# Mutants of an antibody Fv against 4a-hydroxytetrahydrobiopterin dehydratase

The target was 4a-hydroxytetrahydrobiopterin dehydratase from Pseudomonadota.

Target sequence: MAIEKLNQIEVDGWECRKLPPQLTRRFDFGSYSQTRSFLDDLADLSEAIGNYPNLHFAKEFVTVTISAADDGPLQESEVEFATQVNDLAAKYS

Starting Fv, numbered sequentially along each chain: VH: EVQLVQSGAEVKKPGESLKISCKGSGYGDIMYFFGWVRQMPGKGLEWMGIIFIQWDFIRYSPSFQGQVTISADKSITTAYLQWSSLKASDTAMYYCARTDEEGPFTLQYWGQGTLVTVSS VL: DIVMTQTPLSSPVTLGQPASISCRSSQSLDLIDEGNLLSWLQQRPGQPPRLLIYKASNRFSGVPDRFSGSGAGTDFTLKISRVEAEDVGVYYCMQDIQIPLTFGGGTKVEIK

Here is the predicted structure of the unmutated complex.
């Protein structure tokens, strides 16, 4: 049970990729102001955790890609980070 | 109507400093990324880094981290590329490029280039 | 870093004939809800690069319809249906899915 459950990662709204192992999700916002505020919140969270995701963003969206170190397997900490990012985004929906 | 105008060609000696510029023009309240691209003589393109001028959000290619400084002056919509001590191997064409709203890293608009020649 | 590999390095083409350029990436360029973040650039002799194709298959404004892009994931192709004299230059693929942005090594198109 434990090994199989650890190998199957599901985080609400995130796509889990295998090569390399990554979690990715796009967040849409109603305005530039919301997008900017989310990015500021995400920067603060990234600093606190020490994990700096790849960001692809424009005026009204942000796509966040979370990886583990050295393209290794995703750990519980990446799952928790993705969940916290969902919580940040929910402030602007 | 979107234009990127770069500062003029430079001829420098090793050890000298240099700051080149890229001024954007166009309409509106601007959410722009400015990218810098190097092309050494007879070679391909190398992405050096990018700046989002609204936050001083700056990211460097690992190959250029610590080698150059990217900065901007938001008030005049101008990005800068700076060396503290030039080397002969810095001889190249330097392009700025920027995005529009279609994708933040799509290099849609390109400056005319700034030729930097460093010779002893 | 995502490695971008272009083939061929040089493509001599008879005027009016097609040209085809391949680009392969070391990782998938398909971003959820964004599509394939692959661009094609043209650099004519003595000129700055210009954007031809973005998101694998979309022609940028002002680009003639003889240029077309296709592909997905890790394999992409730029085609010129009928090469004209003004198409001489070097063509680069570029991924913009993640930082650092990376380019292919370039393909020189020339008239033989």
């Amino acid at each position: 049970m434990a090994i199989e459950k650890l190998n199957q990662i599901e985080v609400d709204g995130w796509e889990c990729r295998k090569l390399p192992p990554q979690l990715t999700r796009r967040f849409d916002f109603g305005s530039y102001s919301q997008t900017r505020s989310f990015l500021d919140d995400l920067a603060d969270l990234s600093e606190a955790i020490g994990n700096y995701p790849n960001l692809h963003f424009a005026k009204e969206f942000v796509t966040v890609t979370i990886s583990a170190a050295d393209d290794g397997p995703l750990q519980e900490s990446e799952v928790e980070f993705a969940t916290q990012v969902n919580d940040l985004a929910a402030k602007y929906s | 109507e979107v234009q990127l105008v770069q500062s003029g060609a430079e001829v420098k000696k090793p050890g000298e400093s240099l700051k080149i510029s890229c001024k954007g023009s166009g309409y509106g309240d601007i959410m722009y990324f400015f990218g810098w691209v190097r092309q050494m003589p007879g070679k391909g393109l190398e992405w050096m880094g990018i700046i989002f001028i609204q936050w001083d959000f700056i990211r460097y290619s690992p190959s250029f981290q610590g080698q150059v400084t990217i900065s901007a002056d938001k008030s005049i919509t101008t990005a800068y590329l700076q060396w503290s001590s030039l080397k002969a191997s810095d001889t190249a064409m330097y392009y700025c490029a920027r995005t529009d709203e279609e994708g933040p890293f799509t290099l849609q608009y390109w400056g005319q280039g700034t030729l930097v020649t460093v010779s002893s | 870093d995502i490695v971008m590999t272009q083939t061929p390095l040089s493509s001599p083409v008879t005027l009016g004939q097609p040209a085809s350029i391949s680009c392969r990436s070391s990782q998938s360029l398909d971003l959820i809800d964004e599509g394939n973040l692959l661009s094609w650039l043209q650099q004519r002799p003595g000129q700055p690069p210009r954007l031809l194709i973005y998101k694998a298959s979309n022609r940028f404004s002002g680009v003639p319809d003889r240029f077309s892009g296709s592909g997905a994931g890790t394999d992409f192709t730029l085609k010129i249906s009928r090469v004209e004299a003004e198409d001489v230059g070097v063509y680069y693929c570029m991924q913009d899915i993640q930082i650092p942005l990376t380019f292919g090594g370039g393909t020189k198109v020339e008239i033989k």

All structures and effects on binding described here were computed rather than measured.

## Heavy-chain M31F

With heavy-chain M31F, the modelled complex seemed more tightly bound. In CDR-H1, methionine had rested against target Y32, whereas phenylalanine lay against target A58 and K59. The rigid ring probably fitted this strand-to-loop junction better, although new light-chain hydrogen bonds to target N54 and H56 may also have contributed. This mutant became the parent.

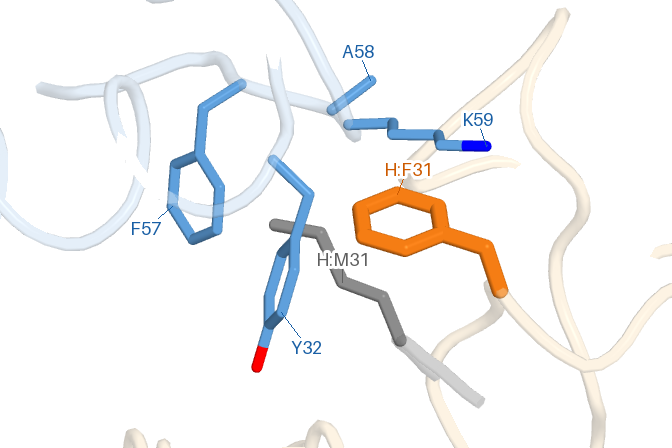
Heavy-chain M31F with target Y32, F57, A58 and K59, showing the old side chain in gray, the new one in orange and the target in blue. The close-ups each come from a single predicted structure, whose polar contacts are dashed; a bond that most other predictions lack is treated as absent in the text.

## Light-chain Q27L

Light-chain Q27L was predicted to be detrimental to binding. The CDR-L1 glutamine had grazed target P20 and Q22, and leucine settled against P20 alone. Closer nonpolar contact apparently did not compensate for removing an amide capable of hydrogen bonding. The parent was kept.

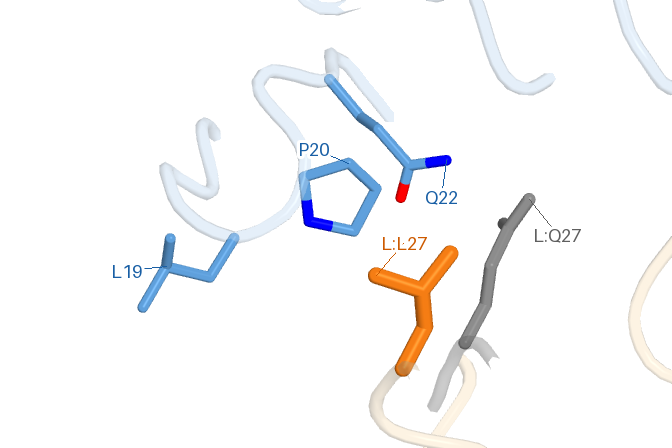
Light-chain Q27L with target L19, P20 and Q22.

## Heavy-chain I30T, Q54E and G103L

Relative to the parent, the computed effect of heavy-chain I30T, Q54E and G103L was strongly positive for binding. None of the original residues had made steady target contact. Now T30 brushed target K59, E54 brushed target Y32 and R36, and L103 still had no steady partner. Nearby, heavy-chain F31 and W55 gained contact with target F57, and W55 hydrogen-bonded to target Y32. Glutamate may have complemented the positive charge of target R36, but no mutation was tested alone. All three were carried forward.

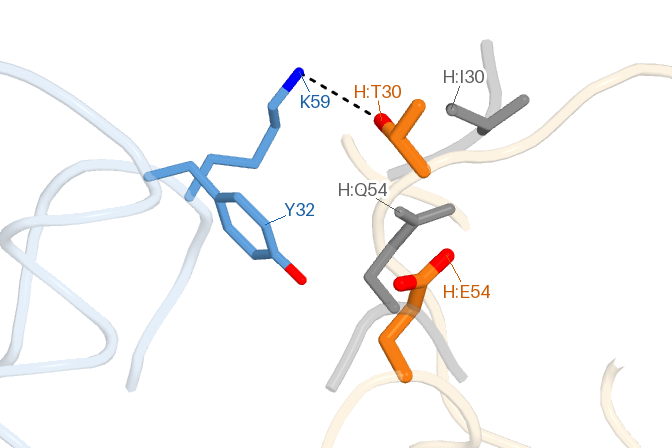
Heavy-chain Q54E and I30T with target Y32 and K59.

## Heavy-chain F57Y and F105Y, light-chain I32R

The prediction for heavy-chain F57Y and F105Y with light-chain I32R was much poorer binding. Heavy-chain Y57 still met target F57, while heavy-chain Y105 left that ring and hydrogen-bonded to the target L55 backbone. Light-chain R32 exchanged isoleucine's packing against target T24 and R26 for hydrogen bonds to target G13 and E15, and neighboring L31 lost target H56 and T63. The new polar contacts seemingly could not replace the lost packing, and the parent was retained.

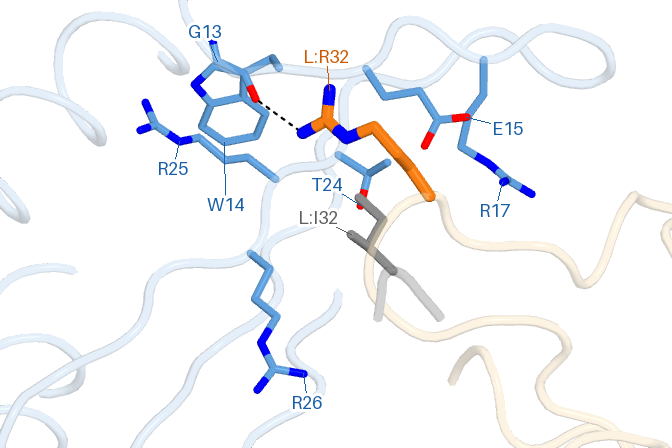
Light-chain I32R with target G13, E15, T24 and R26.

## Heavy-chain G28T, F33G and W55I

With heavy-chain G28T, F33G and W55I, the modelled complex appeared more loosely bound. The CDR-H2 tryptophan had spanned target Y32, R36, L39 and F57; isoleucine reached only R36 and F57. Heavy-chain G33 gave up phenylalanine's contact with target F57, and position 28 had no steady contact either way. Reduced aromatic surface was a plausible cause, and the set was dropped.

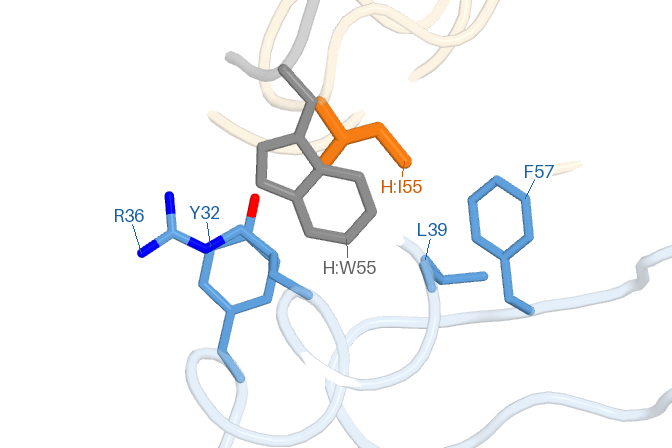
Heavy-chain W55I with target Y32, R36, L39 and F57.

## Heavy-chain W55Y, light-chain L31D

Heavy-chain W55Y with light-chain L31D was predicted to be highly detrimental to binding. The mutant could not be placed reliably on the target, so its contacts were unknown. In the parent, which was kept, light-chain L31 lay against target H56, F61 and T63, where burying a carboxylate would probably be costly. The smaller ring at heavy-chain 55 may also have mattered.

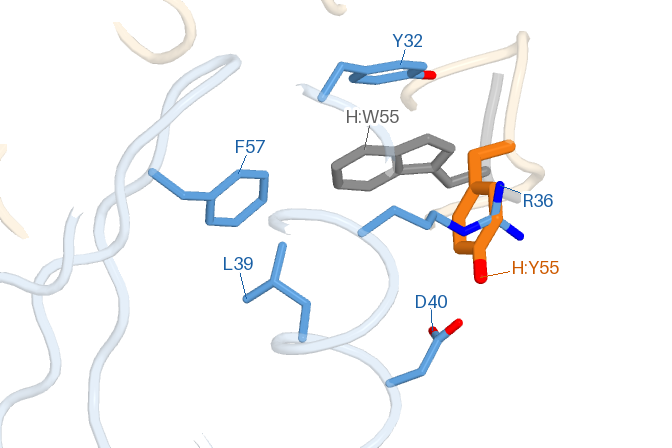
Heavy-chain W55Y, superimposed on the parent's pose, with target Y32, R36, L39, D40 and F57.

## Light-chain D30S, D33S and E34H

The computed effect of light-chain D30S, D33S and E34H on binding was strongly negative. Removing these CDR-L1 carboxylates eliminated the salt bridges from D30 to target R17 and from E34 to target R26. The serines made backbone hydrogen bonds to those arginines, and histidine reached target R26, H56, F61 and T63. Charge pairing therefore seemed more valuable than broader contact at this basic patch. The parent was unchanged.

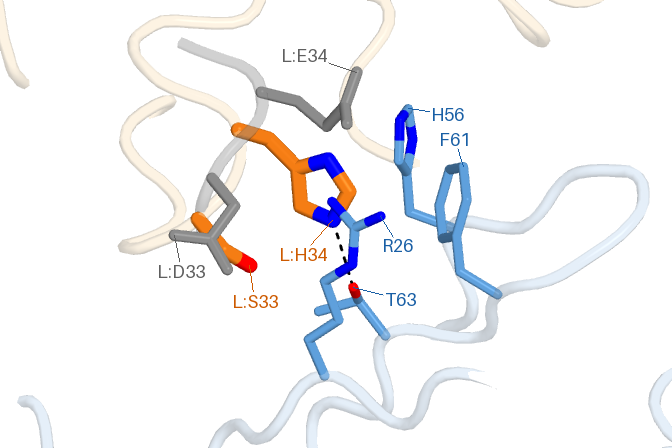
Light-chain E34H and D33S with target R26, H56, F61 and T63.

## Light-chain S28T, L31I and I97L

For light-chain S28T, L31I and I97L, the prediction was poorer binding. T28 made fuller contact with target R17, and L97 preserved a backbone hydrogen bond to target H56. I31 kept target H56 and T63 but lost F61, suggesting that a β-branched side chain fitted less well, although its effect was not isolated. None was adopted.

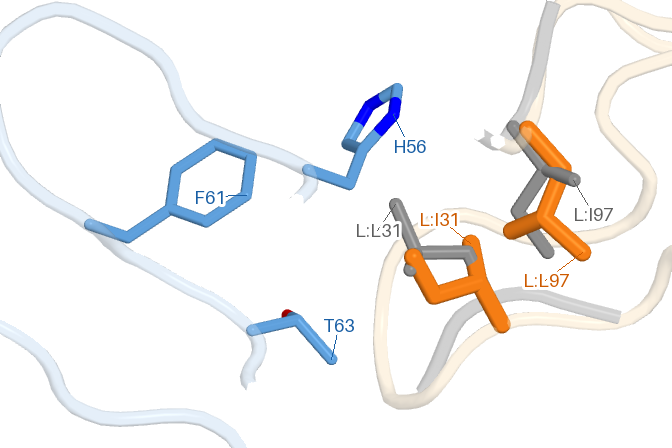
Light-chain L31I and I97L with target H56, F61 and T63.

## Heavy-chain F33G

With heavy-chain F33G alone, the modelled complex seemed about as tightly bound as the parent. Glycine lost the contact with target F57, but heavy-chain F52 took it up, perhaps compensating. This pointed toward W55I or G28T as the liability in the earlier mutant containing F33G. The parent kept F33.

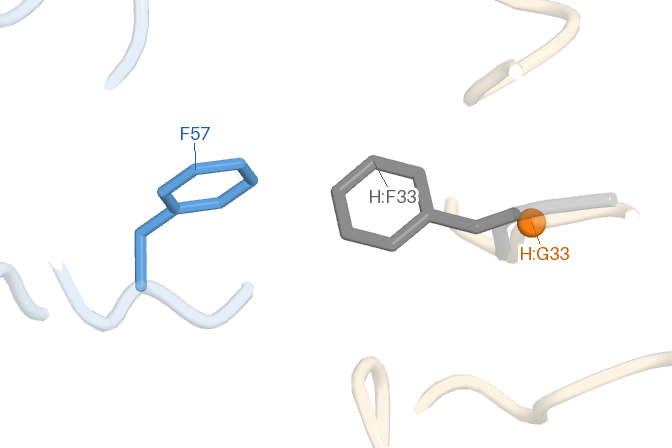
Heavy-chain F33G with target F57.

## Heavy-chain W55I, light-chain I99L

Applied together, heavy-chain W55I and light-chain I99L were predicted to impair binding severely. Heavy-chain I55 still touched target Y32 and R36, but lost L39, F57 and the hydrogen bond to Y32. Light-chain position 99 made only marginal contact before and after. Loss of the broad indole ring was the likelier cause, since every mutant replacing it had fared worse. Both mutations were set aside.

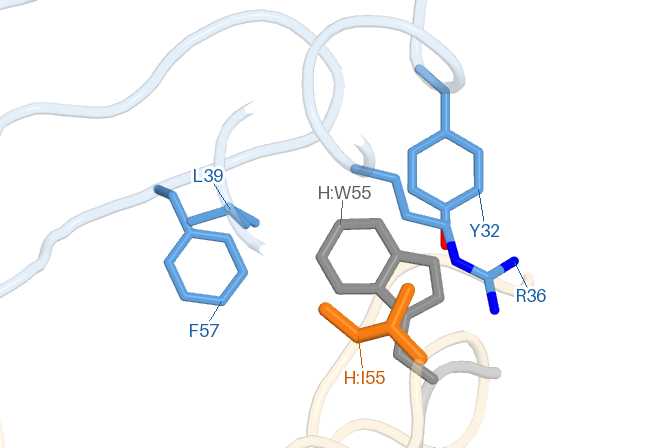
Heavy-chain W55I with target Y32, R36, L39 and F57.

## Light-chain L31F

Against the parent, light-chain L31F was computed to be strongly negative for binding. Phenylalanine retained target H56 and T63 but lost F61. Adjacent light-chain I32 and D33 lost their packing with target R26, and the salt bridge from heavy-chain E101 to target K59 disappeared. The ring was probably too bulky for a site that suited leucine, and it was not adopted.

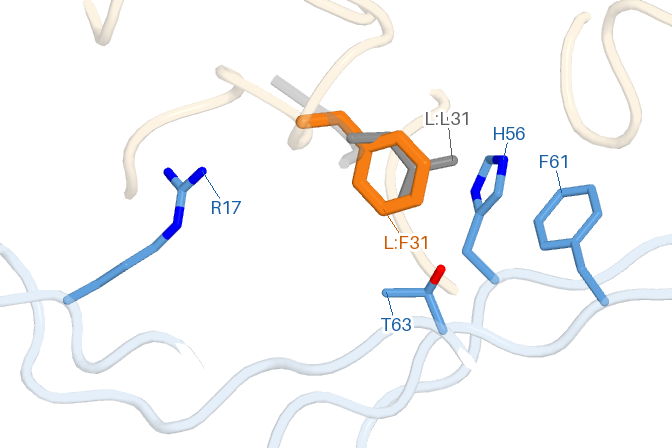
Light-chain L31F with target R17, H56, F61 and T63.

## Heavy-chain F105L, light-chain L31I

The expected result of heavy-chain F105L with light-chain L31I was much weaker binding. No dependable model of the complex emerged to explain it. In the parent, both residues had touched target H56, and the CDR-H3 phenylalanine also met target F57, so the pair may have disturbed packing along that strand. The parent was retained.

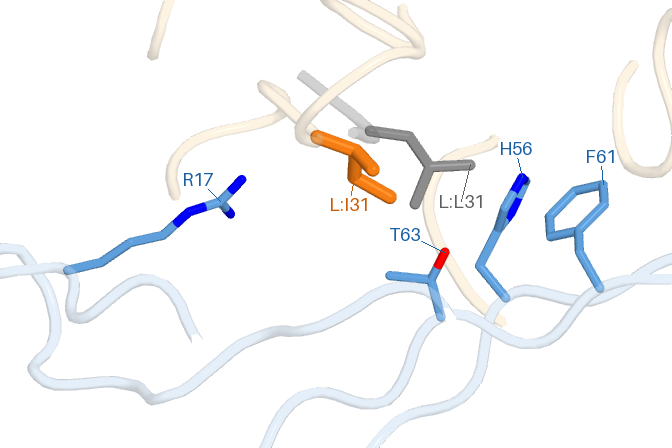
Light-chain L31I with target R17, H56, F61 and T63.

## Heavy-chain F31D

With heavy-chain F31D, the modelled complex seemed more loosely bound. Phenylalanine had covered target Y32, F57, A58 and K59, whereas aspartate engaged only K59, forming a salt bridge. Heavy-chain W55 also lost target F57 and its hydrogen bond to target Y32. As with M31F, the site appeared to favor aromatic packing, and F31 stayed.

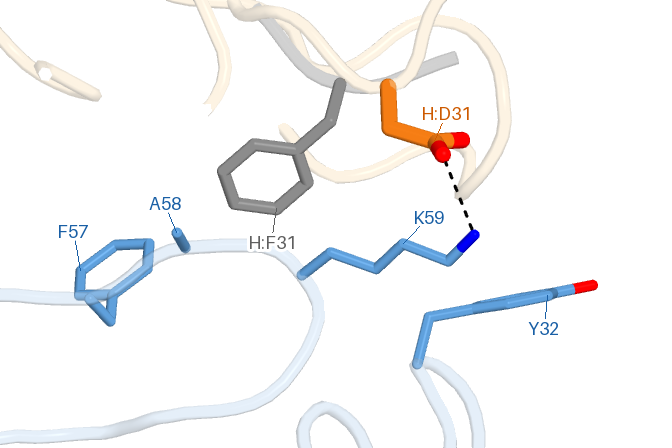
Heavy-chain F31D with target Y32, F57, A58 and K59.

## Light-chain Q27Y, I32Y and Q98H

Light-chain Q27Y, I32Y and Q98H were together predicted to be unfavorable for binding. Y27 hydrogen-bonded to target N54, abandoning glutamine's contacts with target P20 and Q22. Light-chain Y32 gained target E15 and R17 but lost R26, while H98 added target L55 to its N54 contact. The larger side chains may have shifted the Fv, since heavy-chain contacts with target Y32, F57 and K59 also suffered. The set was dropped.

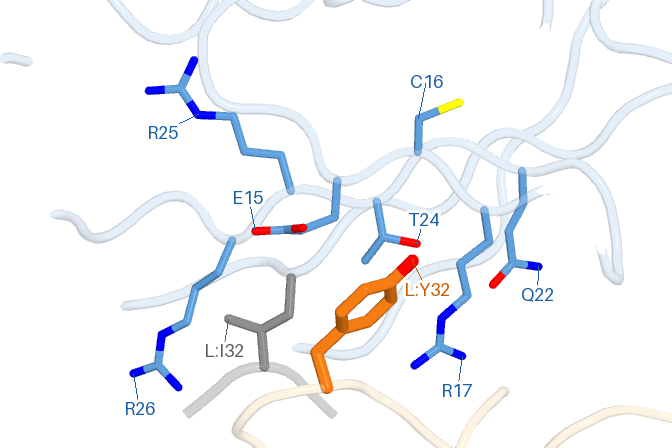
Light-chain I32Y with target E15, R17, T24 and R26.

## Light-chain L37F

The computed outcome of light-chain L37F was strongly negative for binding. Both side chains lay against target H56, and the only contact lost was the hydrogen bond from heavy-chain W55 to target Y32. Crowding was possible, but the contacts did not explain so large an effect. Leucine was kept.

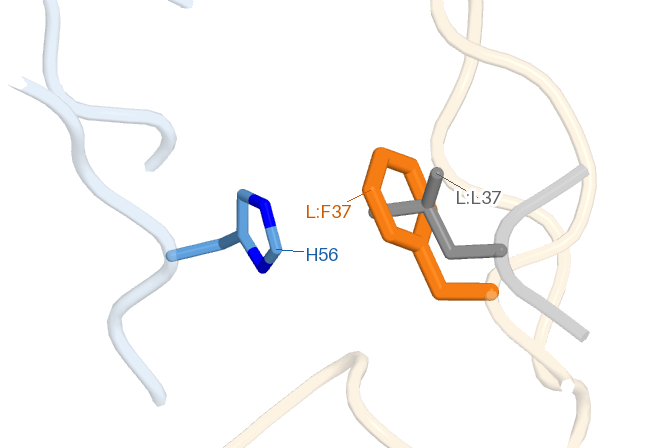
Light-chain L37F with target H56.

## Heavy-chain G28T, light-chain I99L

For heavy-chain G28T with light-chain I99L, the prediction was improved binding. Heavy-chain position 28 still had no steady target contact, and the CDR-L3 leucine grazed target N54 where isoleucine had grazed N54 and L55. These contacts left the gain unexplained. Each mutation had previously accompanied heavy-chain W55I, further implicating that substitution in the earlier losses. Both were carried forward.

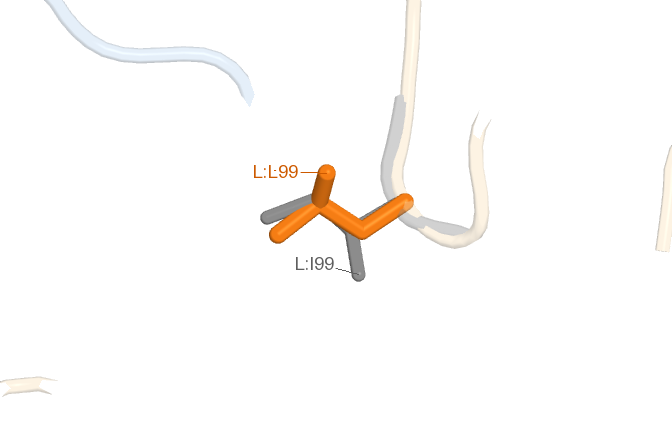
Light-chain I99L, with no target residue near enough to be drawn.

## Final design and target preferences

The last mutant was the best overall and was predicted to bind far better than the starting Fv, with a confidently modelled interface. It carried heavy-chain G28T, I30T, M31F, Q54E and G103L, and light-chain I99L.

Final Fv: VH: EVQLVQSGAEVKKPGESLKISCKGSGYTDTFYFFGWVRQMPGKGLEWMGIIFIEWDFIRYSPSFQGQVTISADKSITTAYLQWSSLKASDTAMYYCARTDEELPFTLQYWGQGTLVTVSS VL: DIVMTQTPLSSPVTLGQPASISCRSSQSLDLIDEGNLLSWLQQRPGQPPRLLIYKASNRFSGVPDRFSGSGAGTDFTLKISRVEAEDVGVYYCMQDIQLPLTFGGGTKVEIK

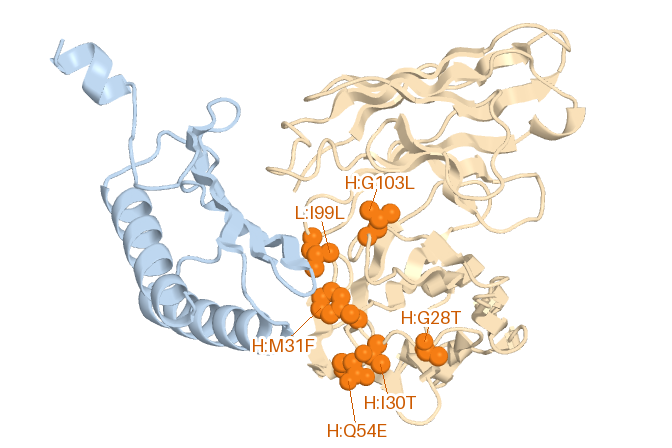
The final complex, with the target in pale blue, the Fv in pale orange and side chains differing from the start as orange spheres.

In the heavy chain, the predictions favored large aromatics: F31 against target Y32 and F57 through K59, W55 along the helix bearing target Y32, R36 and L39, and probably F105 against target H56 and F57. Only position 31 among these was tested alone, and the ring at heavy-chain 33 appeared dispensable.

In the light chain, they favored leucine at 31 and 37 beside target H56, glutamine at 27 near target P20 and Q22, and an acidic CDR-L1 in which D30 and E34 paired with target R17 and R26. They disfavored enlarging either leucine to phenylalanine, neutralizing that loop, shrinking heavy-chain W55, or trading broad nonpolar packing for an added salt bridge or hydrogen bond.